# Reshaping an antibody Fv against a Pseudomonas DUF6957 protein

The starting design is an antibody Fv set against two helices and neighbouring loops of a DUF6957 domain-containing protein from Pseudomonas. Every structure and outcome here comes from prediction, with nothing measured at the bench.

Target: MSDAINTVTGLLTHAGTPSEGFTGSMEDAVATVHGGQKPFCIVAEWRIIEVDVDEAFRQFLAQDGLSPQIVYASNVLFHSLNKRQRGDWVRTTFMKSFTHGLLFESVNTLYVLMGHGTQVRGTGEAVLSIGR

Starting Fv: VH: EVQLQESGPSLVKPSQTLSLTCSVTGDAVDSFPWSWIRKFPGNKLEYMGYIHDIGRARYHPSLKSRISITRDTSKNQYYLQLNSVTTEDTATYYCASSGTGVWGAGTTVTVSS VL: DIVLTQSPATLSVTPGDSVSLSCRASQSVSKYLHWYQQKSHESPRLLIKYATTLASGIPSRFSGSGSGTDFTLSINSVETEDFGMYFCQQGYSFPLTFGGGTKLEIK

The two are predicted to dock like this:
């Protein structure tokens, strides 16, 4: 029950809780999601951010099948529609599903979380400041 | 930092539609829920509704028949439309971010003949 | 709709006094109760979020307590810039609602 991190610097640099993602090769990751109907993005150096929100908003998200988590990753490795270049950063929209601790699904994109990452808790204001 | 700025008419005639724009800087309008809140004469605040990242909106039940909140991601703006206004809709209208507690400066709208 | 009742409606104090403002909810809102300050001709300013957490940039003389239905905003040693309106707002259940406000004024 720790307080949510309220600065972008803290959000991106706090040690966080360790979290393991996909440990196979890039080729294995692509094979896992290739042929699906949804675009995919393979990322490294990622954090899962639990976003502090009001209960009314959490329930509003839940009505659309969403929950108040996002991913920040500082190293995109591949995007199936070429909307990101290798080495780009990304901040996702809210989570639709999270499968086996390694497949993070947003409304429009499936993210494969490569290697080790972290989990942290952040305020809405800190999350909105990422990349600005 | 996120900044919010309301724009629109300061005077609207009864029975017309009130249309306001909120311009968002410092984040994408499709990332977090964005709200419209109004303050009546006499310091009463009413949360009118909000729109979240998939473009779906939720409205105060008393306004549901005449309110619309929409967005334009290419302009990074979201909008309030309130139909069939009366003098009781005279208020200062604020856009705000539910996730940060950030509010615009507000715009006063008078509904009068 | 969850009704938030703030008391007192007006609180007259001398700078340096310590004060407490009450917000009571018609049903439990858990920790999802926020406090705002609004001075004349300004937009509301978030002071306390989730009942007890001080918002960024807010002086430590402000504090919040409570959960469920009974909430208190405390100001330790009121300063002249603290005069104005104070509103509570619940984020537990839609429609989101505000209290009627407490006016903090100079005695």
């Amino acid at each position: 029950m720790s307080d949510a991190i309220n600065t972008v610097t803290g959000l991106l640099t706090h040690a966080g809780t360790p979290s393991e993602g996909f440990t196979g090769s890039m080729e294995d990751a692509v094979a896992t999601v290739h042929g699906g109907q949804k675009p995919f993005c393979i990322v490294a150096e990622w954090r899962i951010i639990e976003v502090d929100v009001d209960e009314a908003f959490r329930q509003f998200l839940a009505q659309d099948g969403l929950s108040p988590q996002i991913v920040y990753a500082s190293n995109v490795l591949f995007h199936s529609l070429n909307k990101r270049q290798r080495g780009d950063w990304v901040r996702t929209t809210f989570m639709k599903s999270f499968t086996h601790g390694l497949l993070f699904e947003s409304v429009n994109t499936l993210y494969v979380l490569m290697g080790h990452g972290t989990q942290v808790r952040g305020t809405g204001e800190a999350v909105l400041s990422i990349g600005r | 930092e996120v900044q919010l700025q309301e724009s629109g008419p300061s005077l609207v005639k009864p029975s017309q539609t009130l249309s306001l724009t909120c311009s968002v800087t410092g984040d994408a309008v499709d990332s977090f829920p964005w709200s419209w809140i109004r303050k009546f004469p006499g310091n009463k605040l009413e949360y009118m509704g909000y729109i979240h990242d998939i473009g779906r909106a939720r409205y105060h039940p008393s306004l549901k028949s005449r309110i619309s909140i929409t967005r334009d991601t290419s302009k990074n703006q979201y909008y309030l439309q309130l139909n069939s206004v009366t003098t009781e809709d005279t208020a200062t209208y604020y856009c705000a971010s539910s996730g940060t507690g950030v509010w615009g400066a507000g715009t006063t709208v008078t509904v009068s003949s | 709709d969850i009704v938030l009742t703030q008391s007192p409606a007006t609180l007259s104090v001398t700078p340096g006094d310590s004060v407490s403002l009450s917000c009571r909810a018609s049903q439990s809102v858990s920790k999802y109760l926020h406090w705002y300050q609004q001075k004349s001709h300004e937009s509301p300013r978030l002071l306390i979020k989730y009942a007890t957490t001080l918002a960024s940039g807010i002086p430590s003389r402000f504090s919040g307590s409570g959960s469920g239905t009974d909430f208190t905003l405390s100001i330790n040693s009121v300063e002249t810039e603290d005069f104005g309106m104070y509103f509570c707002q619940q984020g537990y259940s839609f429609p989101l609602t505000f209290g009627g406000g407490t006016k903090l004024e100079i005695k």

Numbering is sequential along each chain; H: and L: mark heavy and light chain residues, and target residues have no prefix.

H:Phe32 lies among Val51, Phe94, Gly124, Val127 and Leu128. CDR-H2 covers the helix bearing Phe57, Phe60 and Asp64, with H:Arg56 salt-bridged to Asp64. The light chain grips Asp52 through Ala56, and L:Lys49 pairs with Glu125. This design is the first lead.

## H:Phe32 to Ser

The predicted interaction with the target suffers badly. The ring sits in a largely hydrophobic hollow between Val51, Phe94 and the Gly124 helix, and with serine there is no reliable pose. A small hydroxyl probably cannot replace that burial, so phenylalanine stays.

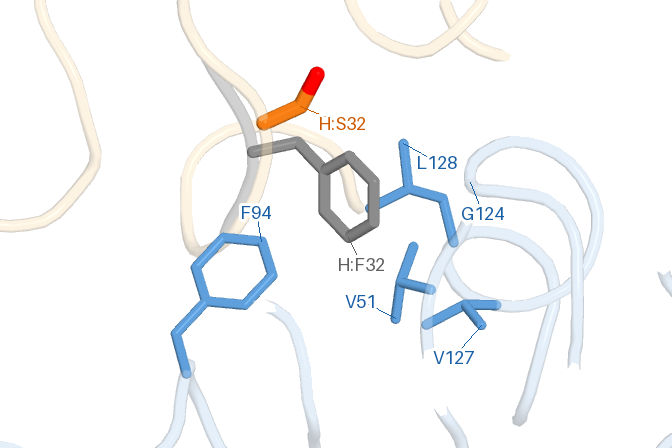
H:Phe32 to Ser beside Val51, Phe94 and Leu128, with the old side chain gray, the new orange and target residues blue. Dashes in these pictures mark polar contacts in a single prediction; the text goes by what most predictions agree on, which may be fewer bonds.

## H:Ser31 to Tyr, H:Asp53 to Tyr and H:Arg58 to Asn

With these in place, the binder is predicted to outbind the current lead. H:Ser31 and H:Asp53 only graze the target, whereas H:Tyr31 reaches Thr93, Phe94 and Leu128, and H:Tyr53 reaches Leu66, Thr93 and Val107. H:Asn58 still meets Phe60. The added aromatic surface plausibly outweighs some packing lost nearby, though individual shares are unresolved. All three carry forward.

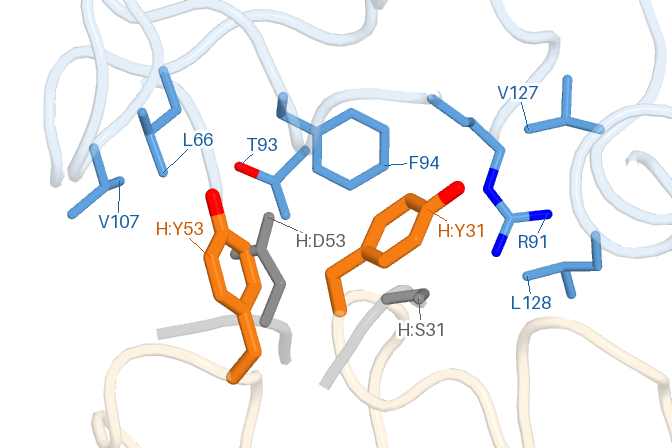
H:Ser31 to Tyr and H:Asp53 to Tyr near Leu66, Thr93, Phe94 and Leu128.

## H:Tyr31 to Ser and H:Tyr53 to Gln

Under this pair, modelled binding is worse. H:Ser31 gives up the ring's packing on Thr93, Phe94 and Leu128. H:Gln53 keeps Leu66 and hydrogen-bonds to the Phe94 backbone, so the emptied space at H:31 is the likelier cost. Neither substitution is kept.

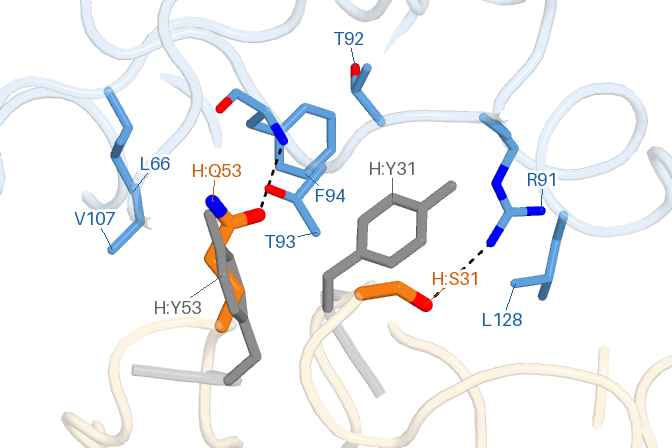
H:Tyr31 to Ser and H:Tyr53 to Gln around Leu66, Thr93, Phe94 and Leu128.

## H:Pro33 to Val and H:Arg56 to Gly

What these produce is weaker predicted binding. H:Val33 adds Phe60 to proline's contact with Phe57, but glycine forfeits the Asp64 salt bridge and hardly reaches Phe60. Losing arginine's charge and long aliphatic stem may be the larger effect. The current lead stands.

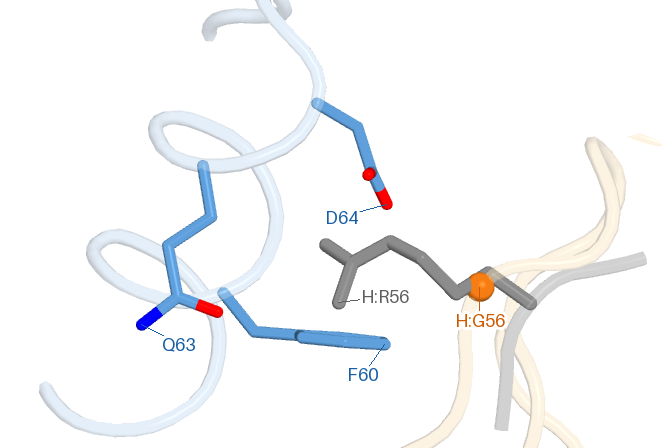
H:Arg56 to Gly opposite Phe60, Gln63 and Asp64.

## H:His52 to Ser

This mutant shows a computed gain in affinity and becomes the current lead. Serine retains the Phe60 contact but loses histidine's hydrogen bond to Asp64, while neighbouring H:Tyr53 gains Phe94. Perhaps the smaller residue lets CDR-H2 settle better; its own contacts do not explain the gain.

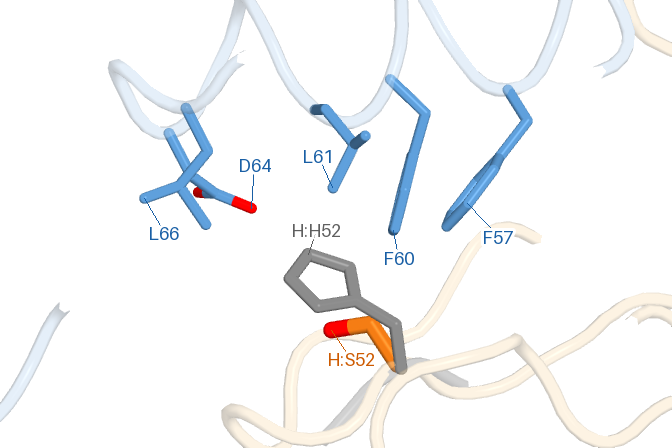
H:His52 to Ser facing Phe57, Phe60 and Asp64.

## H:Thr100 to Arg

The modelled interaction is essentially unaffected. In CDR-H3, threonine now just brushes Leu128; arginine packs against it and hydrogen-bonds to its backbone. The cost of ordering a long, flexible side chain may cancel that benefit. The current lead keeps threonine.

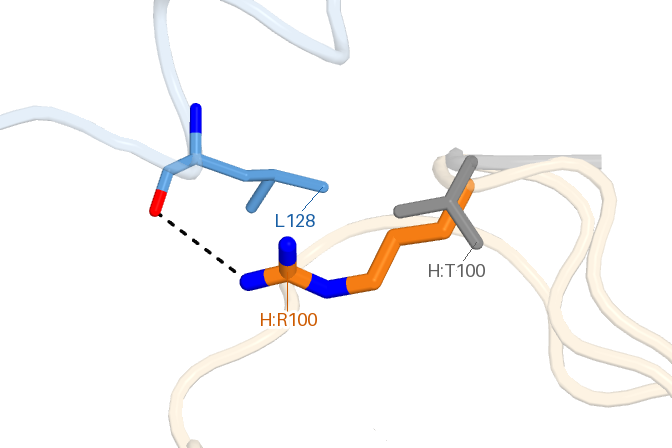
H:Thr100 to Arg next to Leu128.

## L:Tyr92 to Ser

With serine in place, the binder is predicted to roughly match the current lead, which stands. The ring's packing on Glu55 goes, but the backbone hydrogen bond to Ala56 survives. This CDR-L3 position seems to work mainly through its main chain.

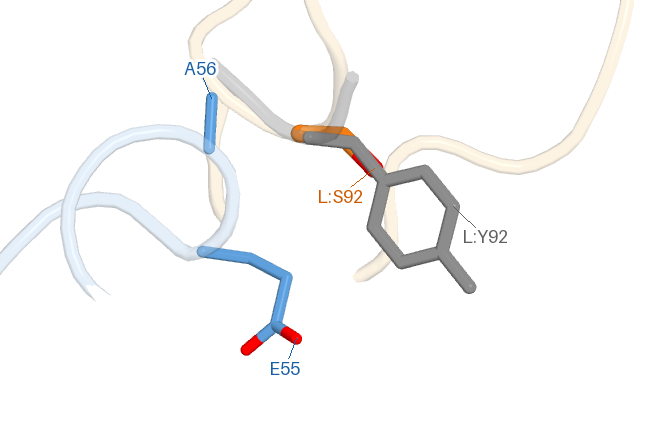
L:Tyr92 to Ser beside Glu55 and Ala56.

## H:Phe32 to Tyr, H:Arg56 to Val and L:Tyr32 to Gln

Under these substitutions, predicted binding is far worse, and no dependable pose emerges. Tyrosine would bring a hydroxyl into the hydrophobic hollow, valine cannot bridge to Asp64, and glutamine removes the ring lying on Asp54 and Glu55. Any of these could be responsible, and none is kept.

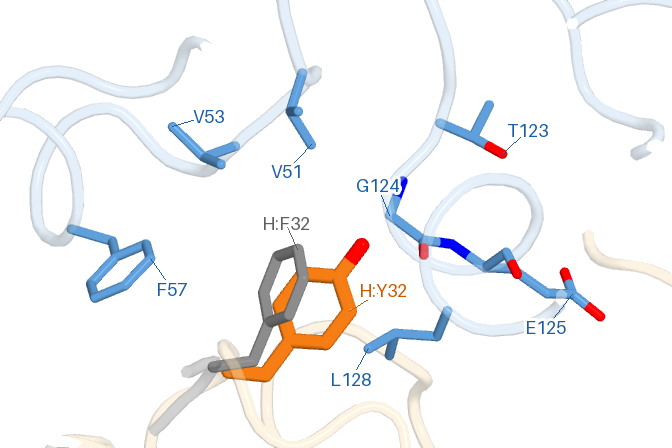
H:Phe32 to Tyr near Val51, Val53, Phe57 and Leu128, with the mutant laid onto the earlier design's pose.

## L:Lys31 to Gln, L:Gly91 to Asn and L:Phe94 to Ile

What this trio produces is much weaker modelled binding, so it is dropped. L:Gln31 removes a positive charge near Arg121 and touches Met1, while L:94 barely meets Ala56 with either side chain. L:Asn91 bonds to Asp54 and keeps the backbone bond to Ala56, but loses glycine's to Glu55. A side chain may disturb this close main-chain approach, although the mutant does not isolate it.

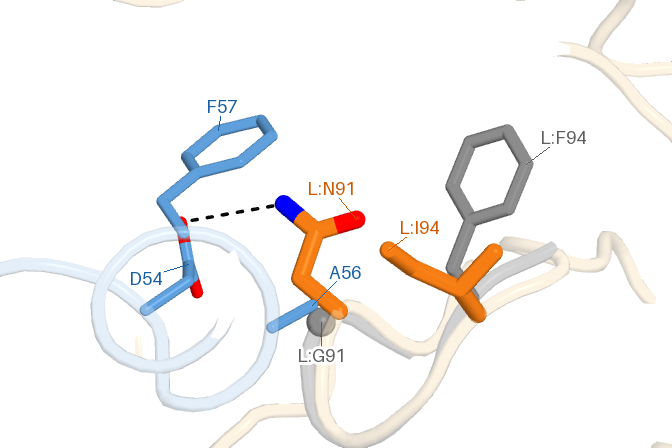
L:Gly91 to Asn and L:Phe94 to Ile near Asp54, Ala56 and Phe57.

## H:Ser52 to Asn, L:Lys31 to Thr and L:Tyr32 to Val

This mutant shows a large computed loss in affinity and is set aside. With no trustworthy pose, I can only infer why: asparagine may crowd Phe60, and valine cannot cover Asp54 and Glu55 as tyrosine does. L:Thr31 removes the like charge near Arg121, but any benefit is hidden.

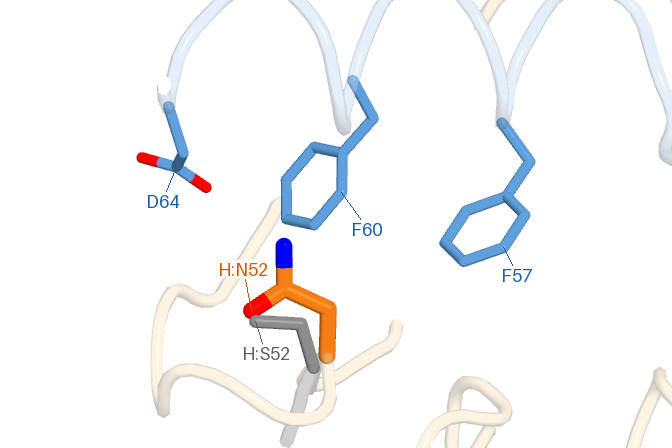
H:Ser52 to Asn near Phe57, Phe60 and Asp64, with the mutant laid onto the earlier design's pose.

## H:Pro33 to Phe

The predicted interaction benefits, making this the current lead. Proline touches only Phe57, whereas phenylalanine extends to Leu61, and H:Tyr50 and H:Ser98 also close onto Phe57. Fuller packing of this hydrophobic helix face probably outweighs H:Tyr31 losing contact with Phe94 and a hydrogen bond to Arg91.

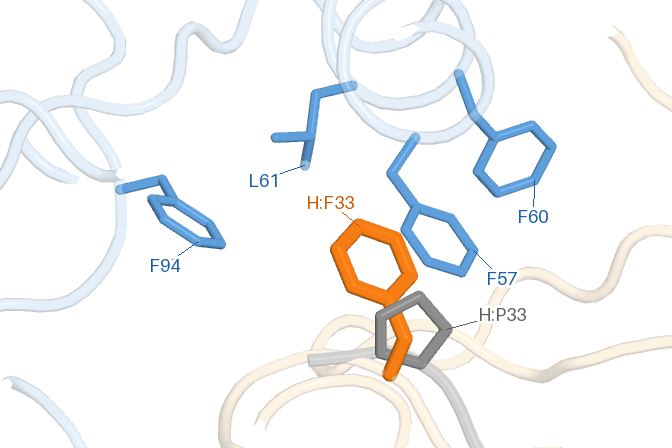
H:Pro33 to Phe among Phe57, Phe60, Leu61 and Phe94.

## H:Tyr31 to Ser and H:Asn58 to Pro

With these in place, the binder is predicted to fall far short of the current lead. H:Tyr31 spans Arg91 to Thr93, Val127 and Leu128, and bonds to the Thr92 backbone; serine only skims Leu128. H:Pro58 loses Phe60 and may distort CDR-H2. Both mutants reverting H:31 fare poorly, which suggests the ring matters. Neither substitution is retained.

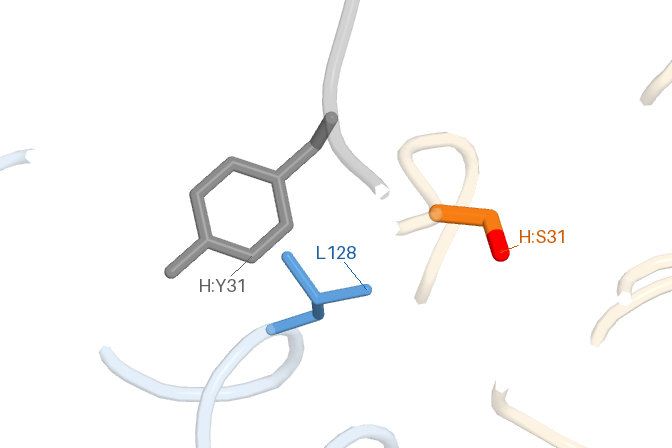
H:Tyr31 to Ser near Leu128, with the old binder laid onto the new pose.

## H:Ile54 to Phe

Under this substitution, modelled binding is far worse, and isoleucine stays. Phenylalanine adds Phe60 and Leu66 to isoleucine's contact with Asp64, but H:Tyr53 loses Leu66 and H:Arg56 stops packing on Asp64. The ring appears to gain its contacts by displacing its neighbours.

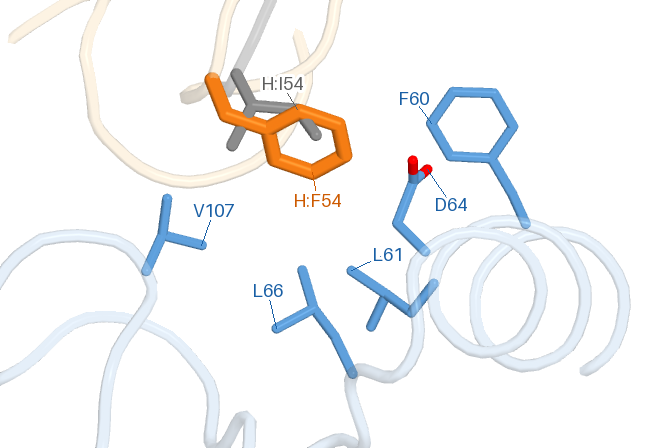
H:Ile54 to Phe beside Phe60, Asp64 and Leu66.

## H:Tyr53 to Gln and H:Thr100 to Arg

What this pair produces is tighter predicted binding, and both are kept. H:Gln53 gives up Leu66 but holds Thr93 and Phe94, hydrogen-bonding to the latter's backbone. H:Arg100 adds bonds to the Leu128 backbone and Ser129, despite nearby Arg132, and H:Phe33 gains Phe94. Earlier, arginine alone was neutral and glutamine came with the loss of H:Tyr31, so context probably matters and neither earns sole credit.

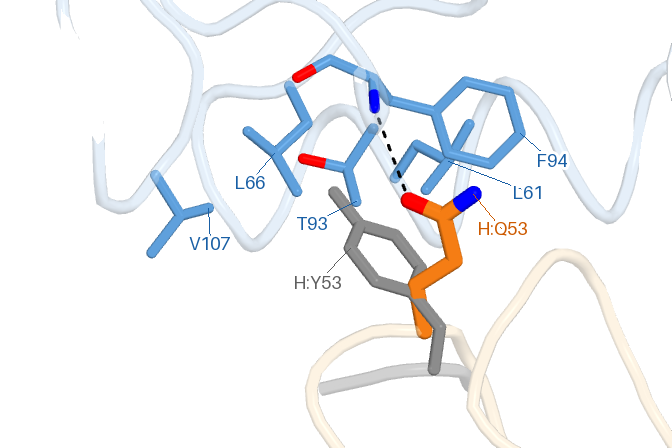
H:Tyr53 to Gln near Leu66, Thr93 and Phe94.

## What the target wants

That last mutant is the best overall, with a confidently modelled interface and far better predicted binding than the start. It carries H:Tyr31, H:Phe33, H:Ser52, H:Gln53, H:Asn58 and H:Arg100 with the original light chain.

Final Fv: VH: EVQLQESGPSLVKPSQTLSLTCSVTGDAVDYFFWSWIRKFPGNKLEYMGYISQIGRANYHPSLKSRISITRDTSKNQYYLQLNSVTTEDTATYYCASSGRGVWGAGTTVTVSS VL: DIVLTQSPATLSVTPGDSVSLSCRASQSVSKYLHWYQQKSHESPRLLIKYATTLASGIPSRFSGSGSGTDFTLSINSVETEDFGMYFCQQGYSFPLTFGGGTKLEIK

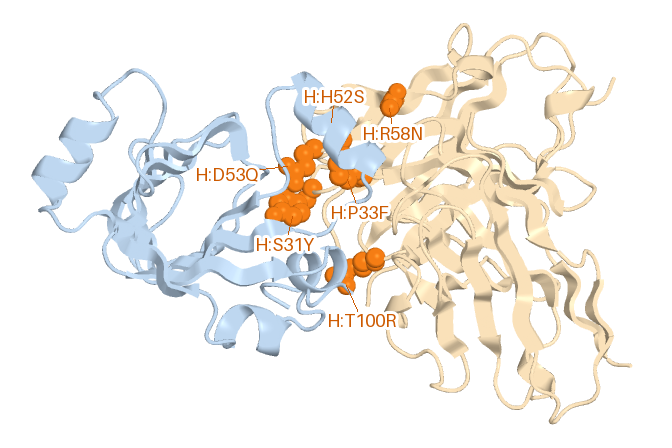
The final complex, target pale blue and binder pale orange, with side chains that differ from the start as orange spheres.

The predictions favor an aromatic CDR-H1: H:Phe32 in the hollow by Val51 and Phe94, H:Phe33 on Phe57 and Leu61, and H:Tyr31 between the Arg91 loop and Leu128. In CDR-H2 they favor a small residue at H:52, isoleucine at H:54 and arginine at H:56 facing Asp64. Long hydrogen-bonding side chains at H:53 and H:100 help together, reaching exposed target backbone.

On the light chain, L:92 tolerates serine, while L:Gly91 and L:Tyr32 are safest retained, though they were only changed alongside other residues. The predictions argue against shrinking H:31 or H:32 to serine, stripping away H:Arg56, or pushing a bulky ring into H:54.